Client: How does an antibody grip a helical surface crowded with carboxylates, with only an arginine and a few nonpolar side chains for contrast? My site is on the transcription and mRNA export factor SUS1 from Tremellomycetes.

Target: MSQTTTPDEATLNAIRQRLMETGDWERIQKLLRAHLEESGWVDDLKDLAKERARAQEMPNLEALVKEISENAAGMVNESVRRDVTVEIESVLDREVDQA

Starting Fv: VH: EVQLVESGGGLVQPGGSLRLSCAASEFTLSGYSMSWVRQAPGKGLEWVSVIELGGYTYYADSVKGRFTISRDSSKNTLYLQMNSLRAEDTAVYYCARHAKYYSFKYWGQGTLVTVSS VL: DIQMTQPPSPLFASVGDRVTITCRASQSVSNRLAWYQQKPGKAPKLLIYKASNLDSGVPSRFSGSGSETEFTLTISSLQPDDFATYYCQQSYSEPTTFGQGTKVEIK

Modelled complex:
Amino acid sequence: MSQTTTPDEATLNAIRQRLMETGDWERIQKLLRAHLEESGWVDDLKDLAKERARAQEMPNLEALVKEISENAAGMVNESVRRDVTVEIESVLDREVDQA
Amino acid sequence: EVQLVESGGGLVQPGGSLRLSCAASEFTLSGYSMSWVRQAPGKGLEWVSVIELGGYTYYADSVKGRFTISRDSSKNTLYLQMNSLRAEDTAVYYCARHAKYYSFKYWGQGTLVTVSS
Amino acid sequence: DIQMTQPPSPLFASVGDRVTITCRASQSVSNRLAWYQQKPGKAPKLLIYKASNLDSGVPSRFSGSGSETEFTLTISSLQPDDFATYYCQQSYSEPTTFGQGTKVEIK
Repeated sequence: MSQTTTPDEATLNAIRQRLMETGDWERIQKLLRAHLEESGWVDDLKDLAKERARAQEMPNLEALVKEISENAAGMVNESVRRDVTVEIESVLDREVDQA
Repeated sequence: EVQLVESGGGLVQPGGSLRLSCAASEFTLSGYSMSWVRQAPGKGLEWVSVIELGGYTYYADSVKGRFTISRDSSKNTLYLQMNSLRAEDTAVYYCARHAKYYSFKYWGQGTLVTVSS
Repeated sequence: DIQMTQPPSPLFASVGDRVTITCRASQSVSNRLAWYQQKPGKAPKLLIYKASNLDSGVPSRFSGSGSETEFTLTISSLQPDDFATYYCQQSYSEPTTFGQGTKVEIK
């Protein structure tokens, strides 16, 4: 497992475009959304948002969204990461061939 | 209404095999993590196996290597293939759909498996 | 595996009683704790998820509390329909595990 190698932006865009063309992008997004719902991530974020909105003296949606977004990735649990990662790897193995 | 209906239970001798089915209606089965949970007569609930949304499978140690969970999207049906059955596998087997925080909101009515000589 | 321990069955009570059922985890499960009700010959019914969240359609006399290793299901005023067996379930760590159940019986 390479922990230090990150594809450049052009490579990521080409992969995204290929997945969008095959329909895999939408399918992976639906899988991720469903997993996040089952894990409680969606409801935990809603609760955090309500808590932080009540703490604001004046409503500021943009600031709230930014704060919640900064916390969101860290709230994803390991089961979600594992199952979605396995599916992404399977799709990439099928779609991306090293000649 | 979400419904889950198990079938395939019955009397089987030790060492035998049985395949349980769980037909789902009013939802697409592959859109949710699905589990088998069993209950021996007079005993508590024991989780057996899960097939996660993406297809990853996981098993209780007591059944690992003998039981296989699977699904068939075209029939909207969950399966549990049980091989090398033992007397301690005697139980009512429920299929259950996961809900929020990996709770089990929707259950079938169960199918009885009896492993006896 | 995380072991979930409930009081031995049965727990005897009368209609109108305040009933508390405890559940102890062998290690922290955060708030990933659910409670189920089961009547003979029936599948379990989800009552509480996330330790204290009432599932839709569950009567408000049911409540859940606790976190980490100690959890309580409370029935504020026991009704005839509430004589049943109650199970806790942790979903924090794989494999998910249940307590052995606490049966509430008529006194």

Consultant: Acidic groups need partners to replace the water they lose on burial. The structures and outcomes we discuss are computed predictions, plausible but untested by measurement. Numbering is sequential along each chain, and residues without a heavy-chain or light-chain label are the target's. Each step is compared with the parent sequence, the best design so far.

Client: Heavy-chain Tyr101 hydrogen-bonds to Asp44 and the Glu38 and Gly40 backbones, and light-chain Glu94 pairs with Arg82. What do heavy-chain Y101S and light-chain E94A do together?

Consultant: Computed binding goes down sharply, with no reliable pose. Losing either the ring or the charge could be responsible.

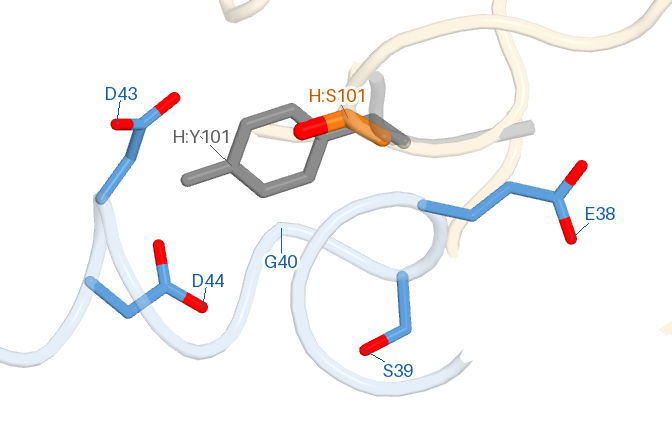
Heavy-chain Y101S near Glu38, Gly40 and Asp44, with the old side chain gray, the new one orange and target residues blue. The close-ups each come from a single predicted structure, whose polar contacts are dashed; only those that persist from model to model count as bonds in the text.

Client: And light-chain V29I, where the valine has no lasting target contact?

Consultant: It ranks about level. Isoleucine makes no steady contact either, so valine stays.

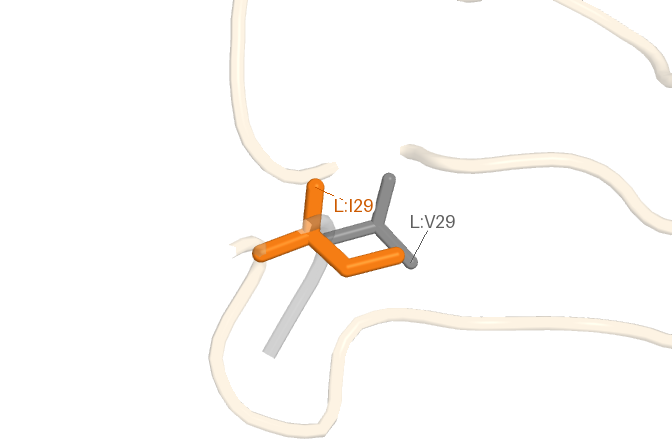
Light-chain V29I, with no target residue close enough to draw.

Client: Heavy-chain Tyr56 rests against Arg82. What about Y56F?

Consultant: That ranks worse. The ring now meets Val86, heavy-chain Glu52 loses its bonds to Ser79 and Arg82, and heavy-chain Gly54 loses its backbone bond to Asp83. Removing the hydroxyl seems to unsettle the surrounding loop.

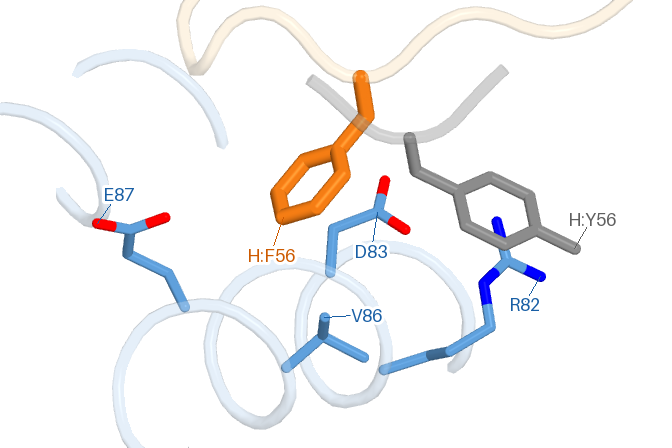
Heavy-chain Y56F beside Arg82, Asp83, Val86 and Glu87.

Client: Heavy-chain Ser33 hydrogen-bonds to Glu38, and heavy-chain Lys100 forms a salt bridge with Asp43. How do S33H and K100L fare together?

Consultant: They score far below the parent sequence, with no dependable placement. Crowding at Glu38 and an unpartnered Asp43 are both possible causes.

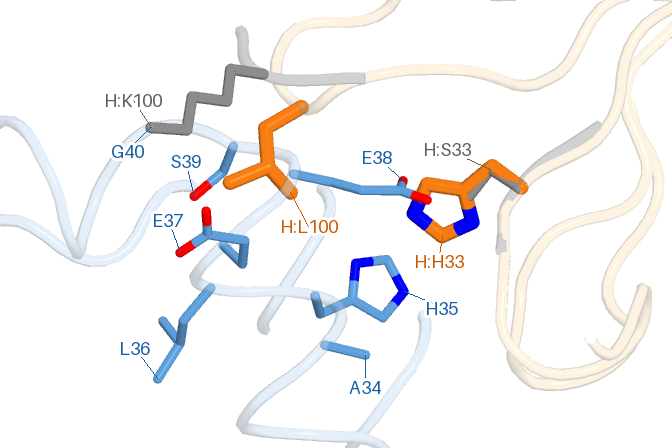
Heavy-chain S33H and K100L laid onto the earlier pose, near target residues Ala34 through Gly40.

Client: Suppose heavy-chain Y56D and Y101R replace the rings lying against Arg82 and Asp44?

Consultant: The predicted effect is strongly negative, and the pose is uncertain. Both charges look complementary, but apparently the pair cannot make up for what is removed.

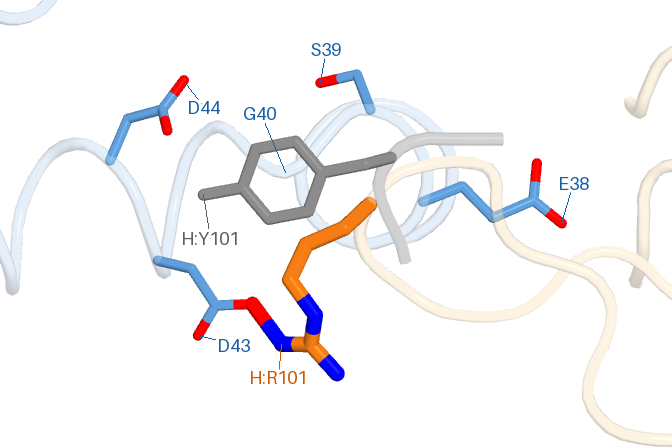
Heavy-chain Y101R, from the double swap, near Glu38, Asp43 and Asp44.

Client: What about heavy-chain Y101R alone, where the ring covers Gly40, Asp43 and Asp44?

Consultant: It also ranks far worse, without a trustworthy pose. This swap is enough to do the damage, suggesting that tyrosine's flat shape and hydrogen bonding matter more here than positive charge.

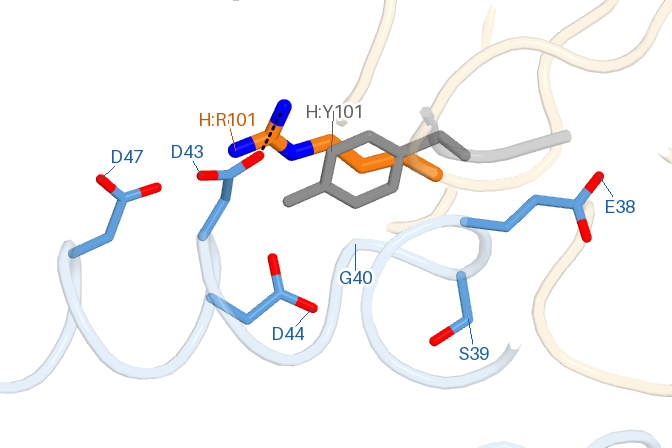
Heavy-chain Y101R near Gly40, Asp43, Asp44 and Asp47.

Client: Heavy-chain Gly31 only grazes Ala34. What does G31V do?

Consultant: The modelled interaction gets much weaker, and no clear pose emerges. So slight a contact doesn't explain that. Perhaps the loop needs a backbone shape that glycine allows and valine resists.

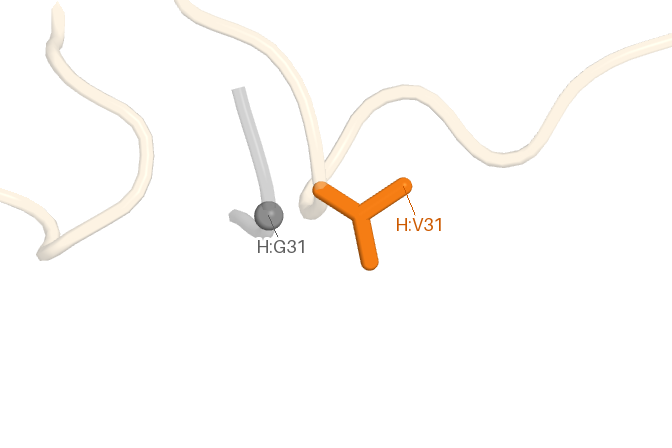
Heavy-chain G31V, with no target residue within drawing range.

Client: Light-chain Arg32 forms a salt bridge with Asp44. And with R32H?

Consultant: Computed binding is essentially unchanged, and arginine stays. Histidine just brushes Ser39 and Asp44, while light-chain Lys50 loses its bridge to Asp44 and heavy-chain Tyr102 its bond to Asn77. Those links may contribute little.

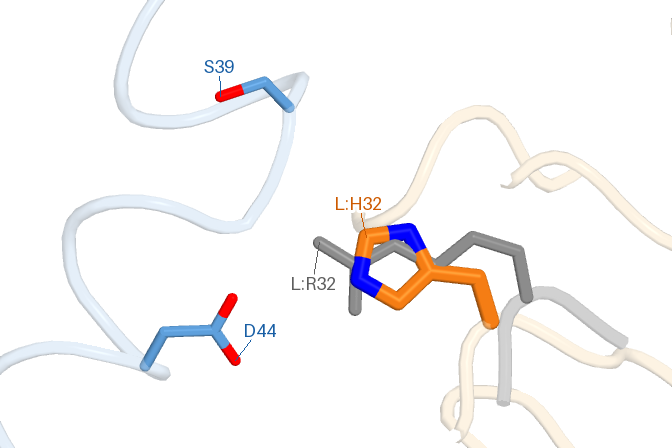
Light-chain R32H beside Ser39 and Asp44.

Client: Back at heavy-chain Tyr56, against Arg82, how does Y56Q compare?

Consultant: It scores about the same and isn't kept. Glutamine lies against Val86. Hydrogen bonds to Asn77, Ser79 and Asp83 are lost elsewhere, but heavy-chain Tyr58 gains bonds to Arg82 and Asp83, which may compensate.

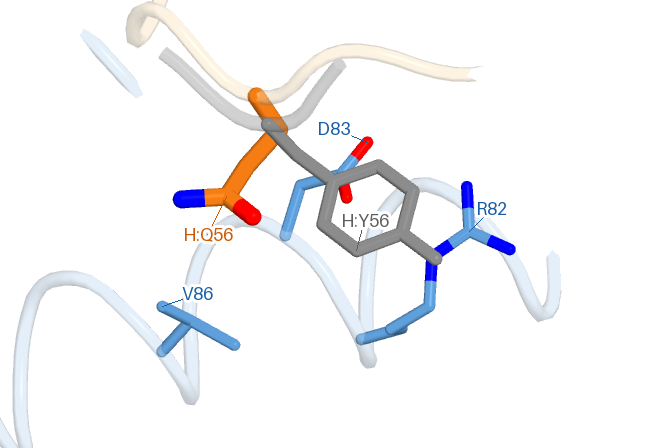
Heavy-chain Y56Q near Arg82, Asp83 and Val86.

Client: Heavy-chain Glu52 bonds to Ser79 and Arg82, while heavy-chain Tyr102 contacts Glu38, Ser39 and Asn77. What follows from E52T with Y102R?

Consultant: The pair ranks far worse and cannot be placed with confidence. Two contact loops change at once, so neither swap can be singled out.

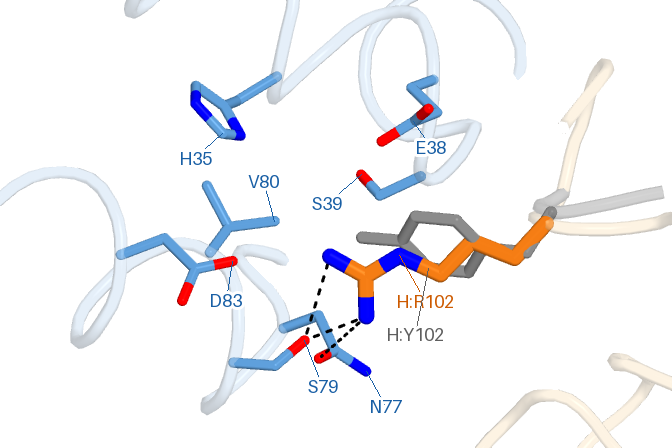
Heavy-chain Y102R near Glu38, Ser39, Asn77 and Ser79.

Client: Heavy-chain Leu53 sits against Ala34 and His35. What about L53I?

Consultant: Computed binding goes up, and this becomes the parent sequence. Isoleucine keeps both contacts and adds Leu31, while heavy-chain Tyr102 gains packing and a hydrogen bond with His35. Branching nearer the backbone probably fits this helix face better.

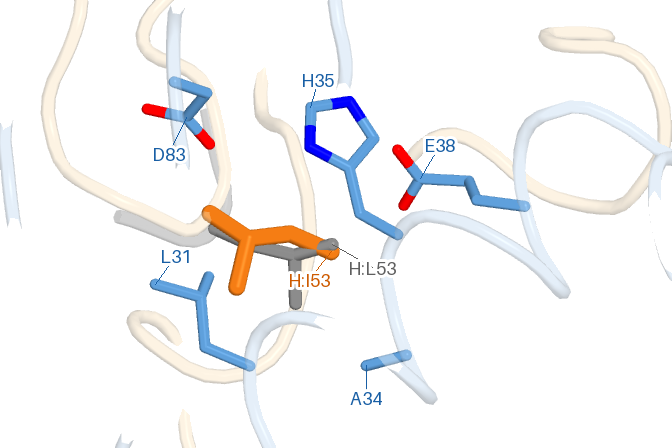
Heavy-chain L53I beside Leu31, Ala34 and His35.

Client: Light-chain Val29 still has no steady contact. Does V29I matter in this background?

Consultant: The predicted effect is neutral. Isoleucine again finds no lasting partner and isn't carried forward.

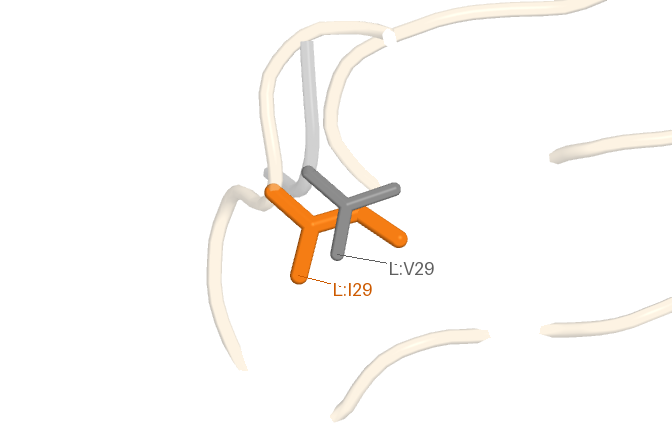
Light-chain V29I, with no target residue near enough to show.

Client: Heavy-chain Gly54 bonds to Asp83 through its backbone, and heavy-chain Tyr58 has no stable contact. What about G54H with Y58R?

Consultant: That scores far below the parent sequence. The new arginine pairs with Asp83, but the histidine hardly reaches Ala34 and the binder shifts. Heavy-chain Ser33 loses its backbone bond to Glu38, and heavy-chain Glu52 its bridge to Arg82. New hydrogen bonds elsewhere apparently don't repay the disruption, which either swap could cause.

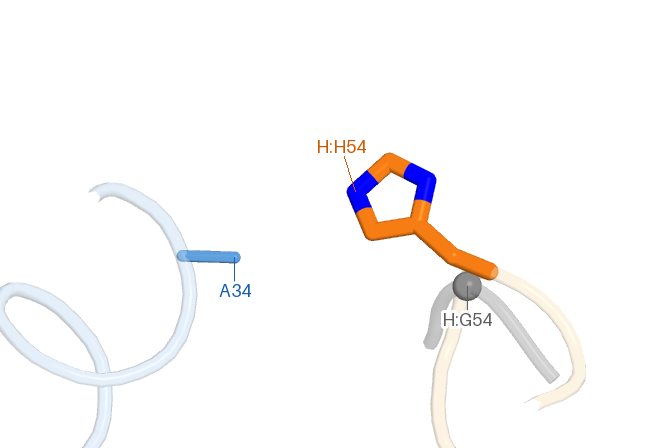
Heavy-chain G54H near Ala34, with the old binder laid onto the new pose.

Client: Heavy-chain Tyr56 now lies against Arg82 and Asp83, with a backbone bond to the latter. How does Y56F fare here?

Consultant: The modelled interaction gets weaker. Phenylalanine contacts Asp83 and Val86, and heavy-chain Tyr58 gains a bond to Asp83. However, heavy-chain Glu52 again loses its bridge to Arg82 and heavy-chain Gly54 its bond to Asp83, which likely costs more.

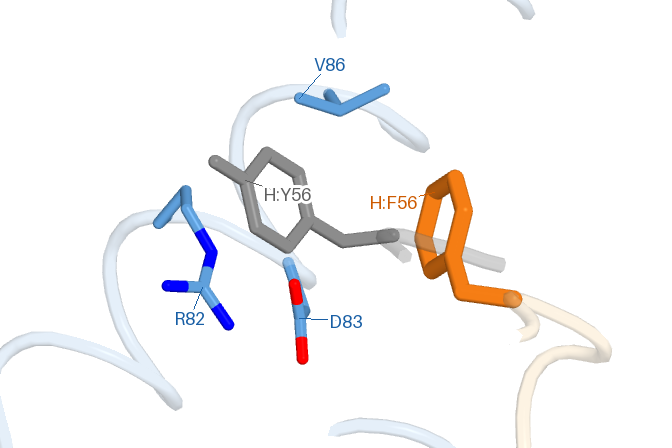
Heavy-chain Y56F near Arg82, Asp83 and Val86.

Client: Heavy-chain Glu52 pairs with Arg82 but sits close to Asp83, and heavy-chain His98 leans on Glu38. What do E52R and H98M do?

Consultant: The predicted effect is positive, and both join the parent sequence. Arginine bridges to Asp83 and hydrogen-bonds to His35 and Ser79, though it sits near the like charge of Arg82. Methionine only skims Glu38. Heavy-chain Ile53 trades Leu31 for Glu38 and a backbone bond to His35, while heavy-chain Gly54 and Tyr56 lose their backbone bonds to Asp83. A cation plausibly suits this acidic surface, but neither swap is tested alone.

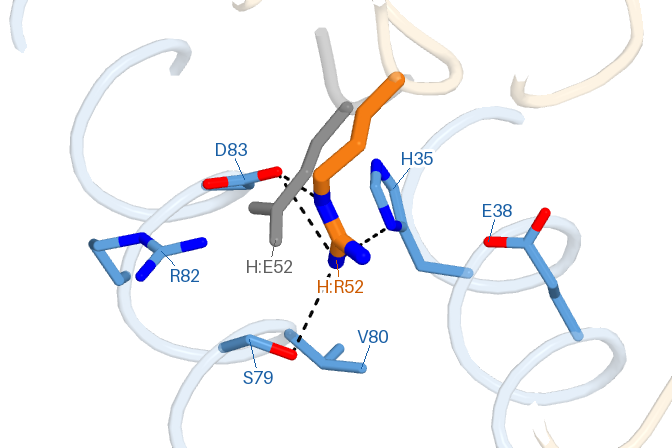
Heavy-chain E52R among His35, Ser79, Arg82 and Asp83.

Client: That leaves heavy-chain Tyr56 touching Val86 and hydrogen-bonding to Glu87. What does Y56F do in this setting?

Consultant: It ranks better and is kept. Phenylalanine settles against Leu31, His35, Asp83 and Val86, a partly nonpolar patch that may suit a ring without a hydroxyl. Earlier, this swap cost heavy-chain Glu52 its salt bridge, which the neutral Y56Q spared. That bridge is no longer there to lose, which may explain the reversal.

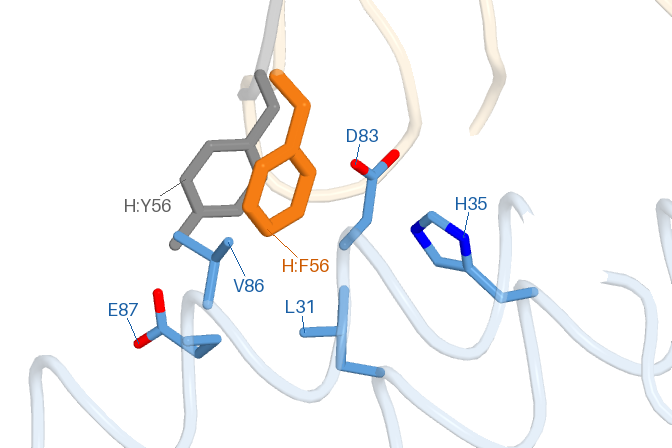
Heavy-chain Y56F among Leu31, His35, Asp83, Val86 and Glu87.

Client: Which design is best overall?

Consultant: The one with heavy-chain E52R, L53I, Y56F and H98M. It scores far above the start, and its interface is predicted with confidence.

Final Fv: VH: EVQLVESGGGLVQPGGSLRLSCAASEFTLSGYSMSWVRQAPGKGLEWVSVIRIGGFTYYADSVKGRFTISRDSSKNTLYLQMNSLRAEDTAVYYCARMAKYYSFKYWGQGTLVTVSS VL: DIQMTQPPSPLFASVGDRVTITCRASQSVSNRLAWYQQKPGKAPKLLIYKASNLDSGVPSRFSGSGSETEFTLTISSLQPDDFATYYCQQSYSEPTTFGQGTKVEIK

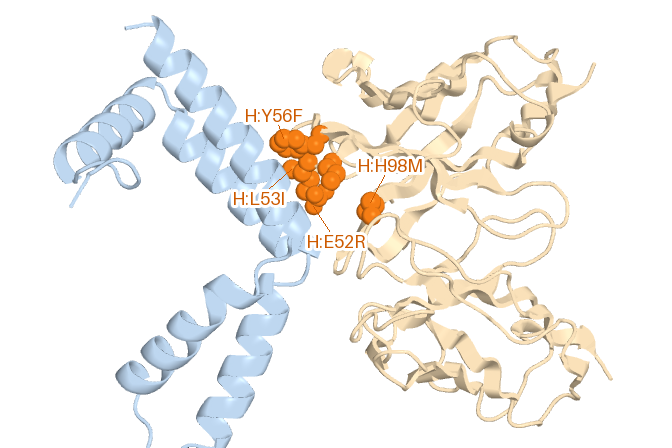
The whole final complex, with the target pale blue, the binder pale orange and side chains that differ from the start as orange spheres.

Client: So what does this target want from a binder?

Consultant: Around Glu38 to Asp44, the predictions favor keeping heavy-chain Tyr101 for its packing and hydrogen bonds. Small, polar heavy-chain Ser33, cationic heavy-chain Lys100 and aromatic heavy-chain Tyr102 support it, and acidic light-chain Glu94 pairs with Arg82, though these four are changed only in double swaps. Light-chain Arg32 and Lys50 add salt bridges, but those to Asp44 look dispensable.

Around His35 and Asp83, the predictions favor arginine at heavy-chain 52, introduced alongside methionine at heavy-chain 98, and branched, nonpolar isoleucine at heavy-chain 53. Phenylalanine at heavy-chain 56 is favored only once those are in place, with heavy-chain Tyr58 hydrogen-bonding to Arg82 and Asp83. The predictions argue against valine at heavy-chain 31, against combining heavy-chain G54H with Y58R, and against trading a well-seated tyrosine for arginine simply because the target is acidic.